Client: The site on this Limosilactobacillus acylphosphatase mixes aromatic rings, charged side chains and bare loop backbone. How does a binder cover the greasy parts without leaving polar groups stranded?

The target is: MGLQCLKIIVHGQVQGVGFRYGTLQIANRLTITGTVQNLSDGTVKIIAEGNHSSLEKFIHLIKTEPTPFARVADLQIEELPPYHYQLFMIK

The starting minibinder, 89 residues long, is: SQYNYTRGANLPMFVFSPEDKEDLKEAFELYKKQEKNPSKEEQIENYEKIREILKKYIEKYKDDPEKEAVVEEFEHVLYDVEEFLEKLQ

Consultant: We can compare mutants, each made from the running best, which at first is the starting design. Every structure and outcome here is a computed prediction, and none comes from an assay.

Client: Explain whether the binder swap E83W gains or loses affinity.

Consultant: It is predicted to lose a great deal. E83, on the binder's third helix, forms a salt bridge with target R20. Tryptophan has no charge and only grazes target R20 and N38. Binder F84 gains a contact with target G16, but that apparently cannot replace the ion pair.

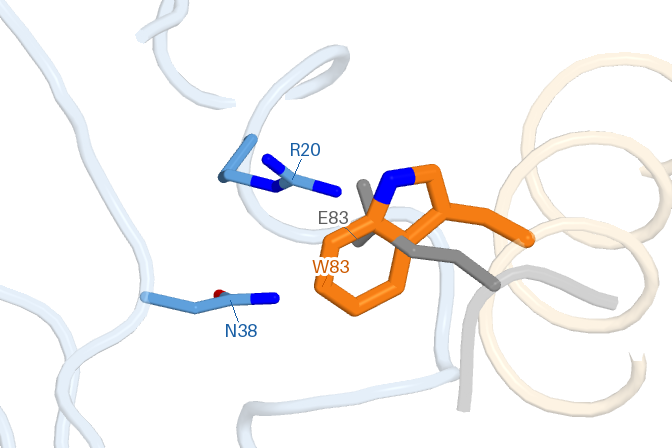
E83W near target R20 and N38, with the old side chain gray, the new one orange and target residues blue. Throughout, dashed lines are the polar contacts of just the one model drawn; the text goes by what most predictions agree on, which may be fewer bonds.

Client: Does F28L leave the target bound more firmly than the running best does?

Consultant: No, about as firmly, in the model. F28, on the binder's first helix, rests against target F69. Leucine keeps that contact, and binder L24 also reaches the ring. A smaller hydrophobic side chain seems sufficient, but the swap is not kept.

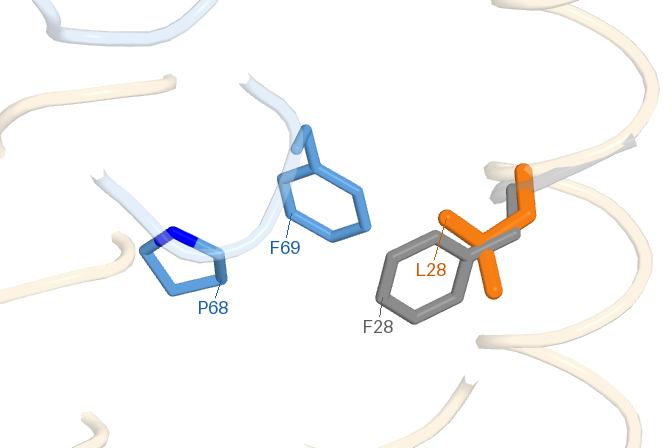
F28L beside target P68 and F69.

Client: E83K: good idea or bad idea for binding?

Consultant: Bad idea; predicted binding drops. The salt bridge to target R20 disappears, lysine finds no lasting partner, and binder V77 loses touch with target F69. Both replacements at this position remove the acid, which suggests that its negative charge matters. The contacts don't explain why tryptophan costs more.

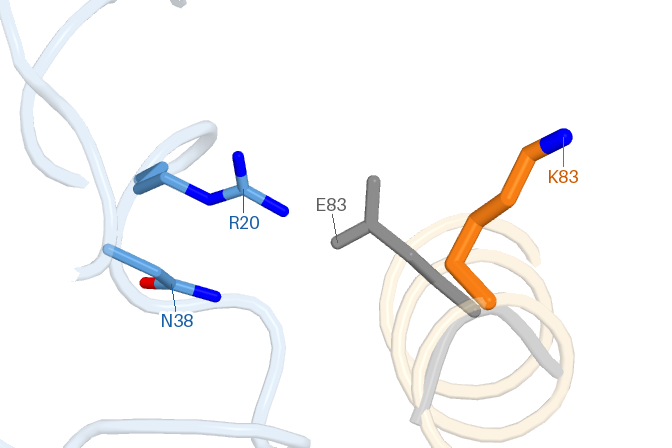
E83K with target R20 and N38.

Client: Is the D80Y mutant worth pursuing for binding?

Consultant: No, it is predicted to bind far worse. D80, on the binder's third helix, nestles against target G16 and G18, hydrogen bonds to the G18 backbone and pairs with target R20. A short carboxylate can accept a backbone NH while balancing an arginine, whereas tyrosine is neutral and probably too bulky here. The mutant has no reliable modelled placement, so its own contacts are unknown.

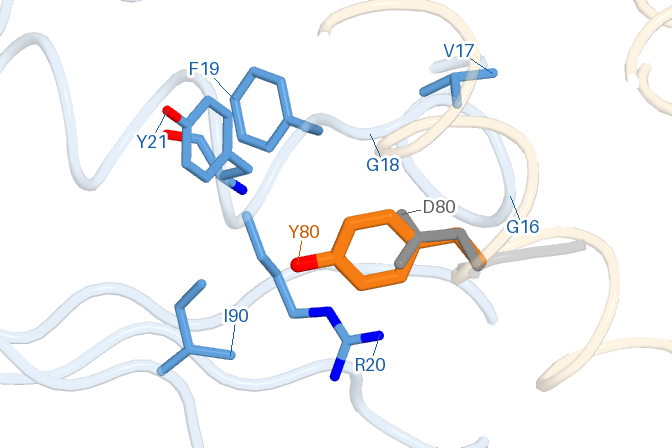
D80Y laid onto the earlier design's pose, with target residues including G16, G18 and R20.

Client: Which direction does the affinity move with E35K?

Consultant: Downward, by prediction. E35, on the binder's first helix, lies against target Q13 and forms a salt bridge with target R71. Lysine holds on to neither, plausibly because it puts a positive charge near the arginine. The starting design remains the running best.

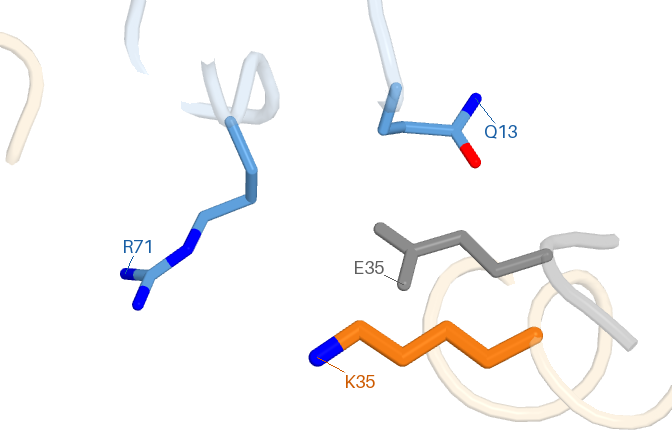
E35K with target Q13 and R71.

Client: In your opinion, does E73F push the affinity up or down?

Consultant: Up, in the prediction. E73, on the binder's third helix, touches only target P68, while phenylalanine reaches target Y21, T67 and P68. A ring probably suits this largely nonpolar patch better than a carboxylate, which is costly to strip of water. The binder also shifts, with its A27 leaving target F69 and its Y31 no longer packing against target Q13 and G16. E73F is carried forward in the new running best.

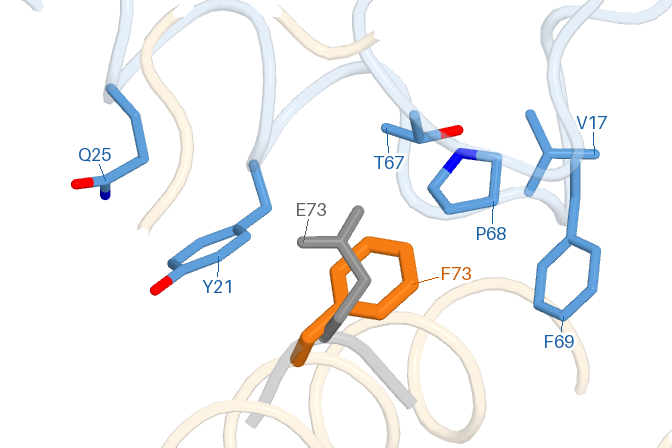
E73F among target residues including Y21, T67, P68 and F69.

Client: Explain whether N10S gains or loses affinity against that running best.

Consultant: Neither; predicted affinity is about the same. N10, in a binder loop, only brushes target R29 and L61. With serine, the backbone hydrogen bonds to R29, and binder R7, M13 and F14 meet target E65, Y21 and T67, respectively. The added contacts bring no clear benefit, so the swap is left behind.

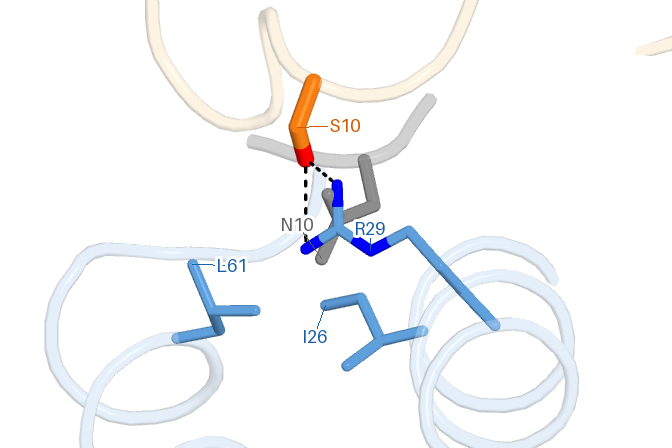
N10S near target I26, R29 and L61.

Client: I'm curious whether Y31F leaves the target bound more firmly.

Consultant: No, about as firmly, as modelled. Y31, on the binder's first helix, sits against target V17 and F69 and hydrogen bonds to the backbone of target G16, while its own backbone bonds to target Q13. Phenylalanine keeps the packing but loses both bonds, and binder V77 parts from target V17. However, binder Y47 now bonds to the G16 backbone and binder F84 touches that glycine, which may compensate. The running best keeps tyrosine.

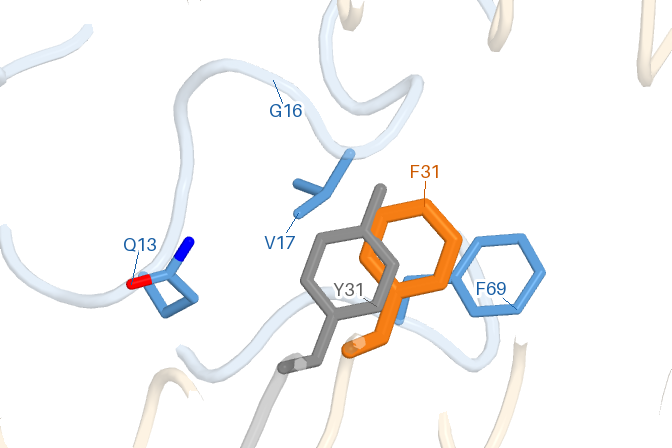
Y31F with target Q13, G16, V17 and F69.

Client: N10Q: good idea or bad idea?

Consultant: Neither, really. Predicted binding holds steady. Asparagine's glancing contacts with target R29 and L61 go, and the longer amide finds nothing lasting in their place. Those contacts probably contribute little.

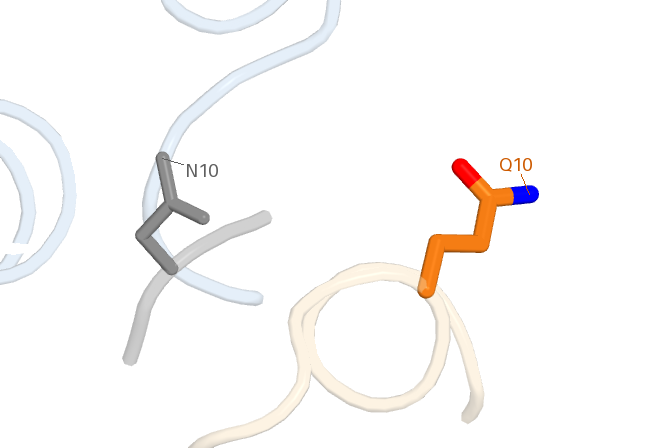
N10Q with the old binder laid onto the new pose and no target residue close enough to draw.

Client: Is N10G worth pursuing?

Consultant: Not for binding, which is computed to be about unchanged. Glycine removes the side chain and makes no stable contact with the target. Since serine, glutamine and glycine all fare like asparagine, this loop position seems to ask little of its side chain.

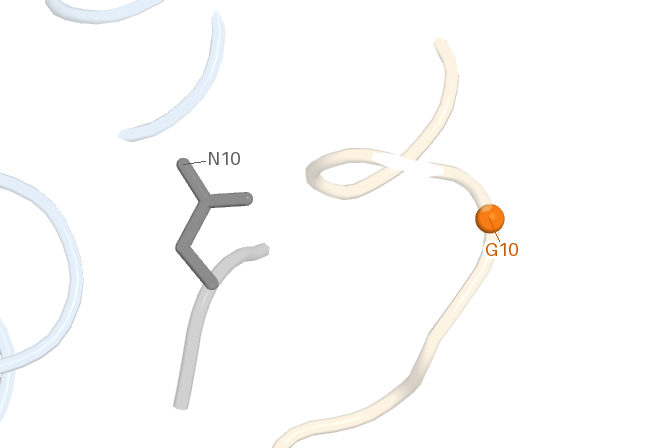
N10G with the old binder laid onto the new pose and no target residue within drawing range.

Client: Which way does the affinity move with L11R?

Consultant: Nowhere much, according to the prediction. L11, in the same binder loop, skims target G22, Q25 and P66. Arginine just skims target R29, while binder Y5 picks up target T67. Neither side chain is closely engaged, which may be why the added charge is tolerated. Leucine stays.

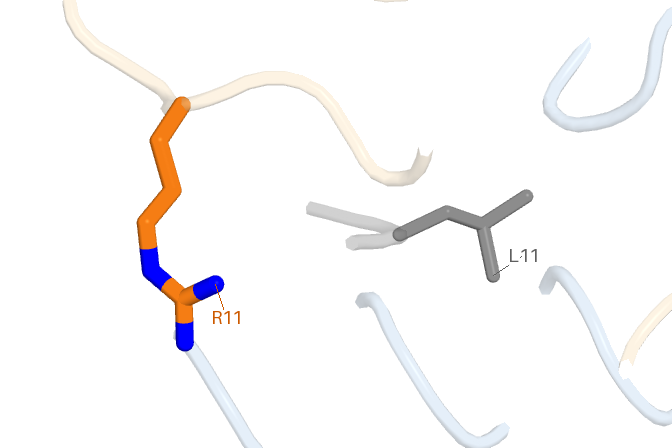
L11R with the old binder laid onto the new pose and no target residue near enough to show.

Client: Does F28L push the affinity up or down with E73F in place?

Consultant: Neither direction, it seems from the model. Binder F28 now touches target P68 and F69, and leucine retains only F69. Binder R7 gains target E65, while binder E35 loses its backbone hydrogen bond to target Q13. Hydrophobic contact with F69 again appears sufficient, and the running best is unchanged.

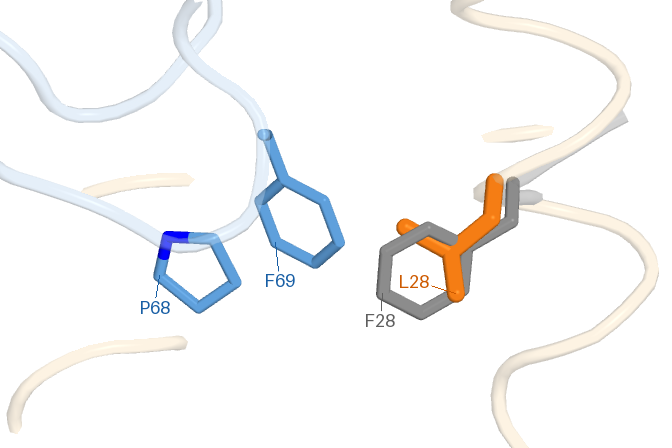
F28L in the E73F background, beside target P68 and F69.

Client: Explain whether F16W gains or loses affinity.

Consultant: Neither; computed affinity is roughly conserved. F16, in a binder loop, leans on target P68, and tryptophan does likewise. Either ring offers proline a flat face, and the larger one reaches nothing new. The swap is not kept.

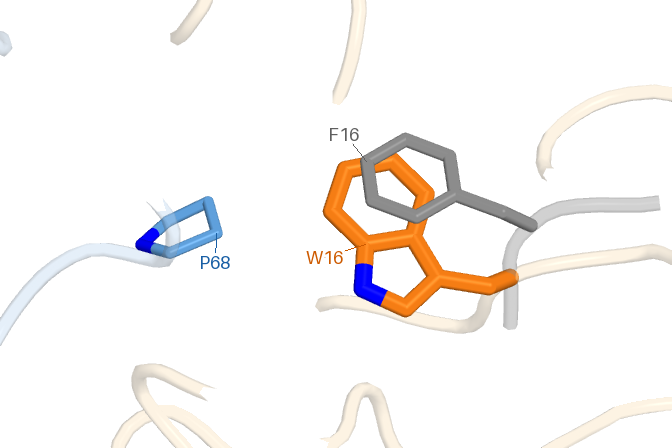
F16W beside target P68.

Client: Does F14P leave the target bound more firmly than the running best does?

Consultant: Yes, more firmly, in the prediction. Binder loop residue F14 has no lasting target contact, and proline only brushes target P68, so direct contact hardly explains it. The pose shifts, though. Binder Y5 hydrogen bonds to target R20 and touches target I90, and the backbone of binder G8 bonds to target Y21. Hydrogen bonds from the binder's E35 backbone to target Q13 and from its E72 to target Y21 are lost. Proline restricts the backbone and may favor a loop shape that fits better. F14P joins E73F in the running best.

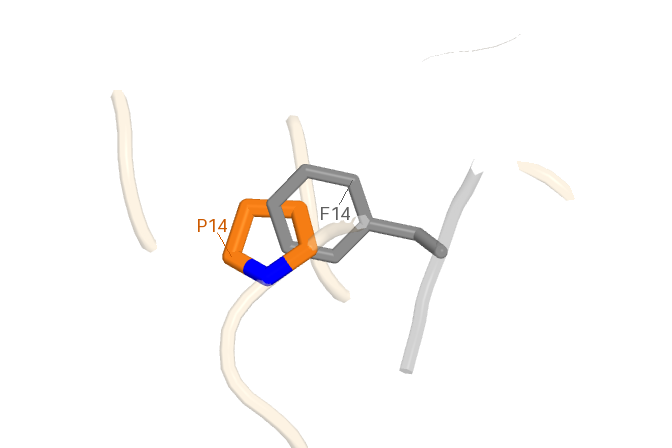
F14P, with no target residue close enough to draw.

Client: F84Q: good idea or bad idea for binding?

Consultant: Good idea; predicted affinity rises. F84, on the binder's third helix, lies against target Q15, and glutamine turns that contact into a hydrogen bond. An amide plausibly suits another amide better than a ring does. Changes elsewhere may contribute: binder M13 trades target Y21 and T67 for Q25, and binder P14 and A27 settle against target P68 and F69, respectively, although binder A9 loses its backbone bond to target Q25. F84Q is carried forward.

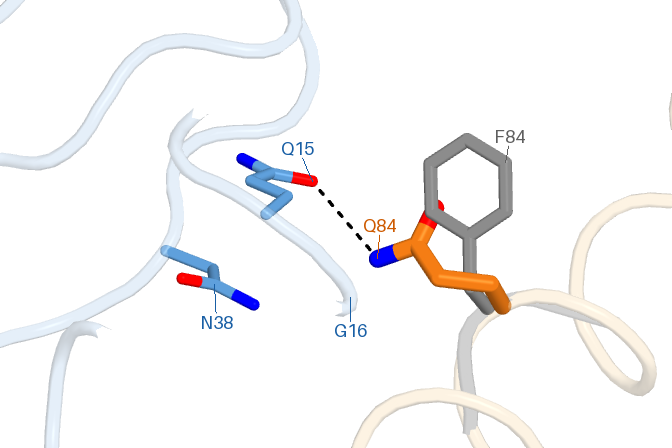
F84Q with target Q15, G16 and N38.

Client: Is the Y31D mutant worth pursuing?

Consultant: No, it is expected to bind worse. Aspartate hydrogen bonds to target Q13, forms a salt bridge with target R71 and still touches target F69. But it gives up tyrosine's packing on target G16 and V17 and the bond to the G16 backbone. Binder Y5 also loses target R20, and binder F16 loses target F69. Since phenylalanine is tolerated here in an earlier background, the ring seems to matter more than the hydroxyl. Tyrosine stays.

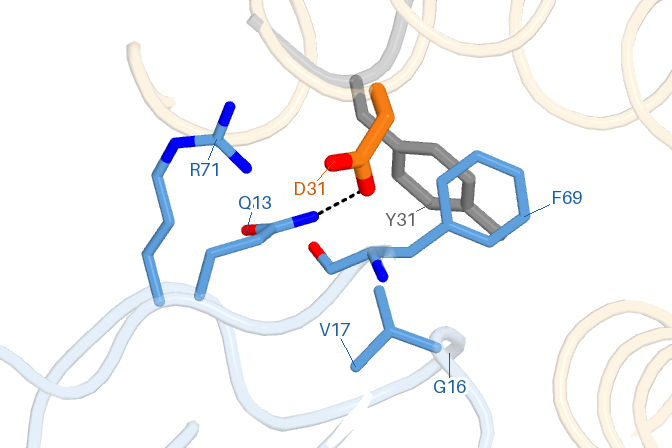
Y31D with target Q13, G16, V17, F69 and R71.

Client: Which design comes out best overall?

Consultant: The one carrying E73F, F14P and F84Q. It is predicted to bind far better than the start, and its interface is modelled with confidence.

Its sequence is: SQYNYTRGANLPMPVFSPEDKEDLKEAFELYKKQEKNPSKEEQIENYEKIREILKKYIEKYKDDPEKEAVVEFFEHVLYDVEEQLEKLQ

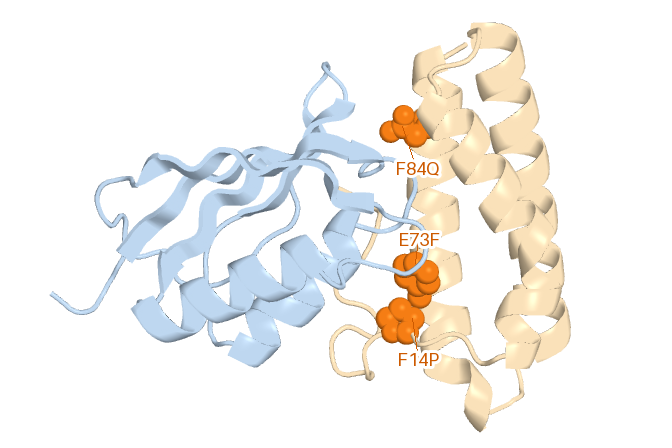
The whole final complex, with the target pale blue, the binder pale orange and side chains that differ from the start as orange spheres.

Client: So what does this target want from a binder?

Consultant: The predictions favor a hydrophobic center with well-matched polar groups around it. Rings at binder positions 31 and 73 cover target V17, Y21, P68 and F69. They are supported by binder F16 and F28, which tolerate tryptophan and leucine respectively, and by binder A27, L54, F74 and V77, which are not varied here.

Around that center, the predictions favor acids facing the arginines: binder E35 for target R71, and binder D80 and E83 for target R20, with the compact D80 also bonding to the target backbone. They also favor glutamine at binder position 84, opposite target Q15, and proline at binder position 14, probably for loop shape. The swaps at binder positions 10 and 11 make little difference.

They disfavor lysine at binder positions 35 and 83, bulky aromatics at 80 and 83, and trading the ring at 31 for aspartate, even when that adds a salt bridge.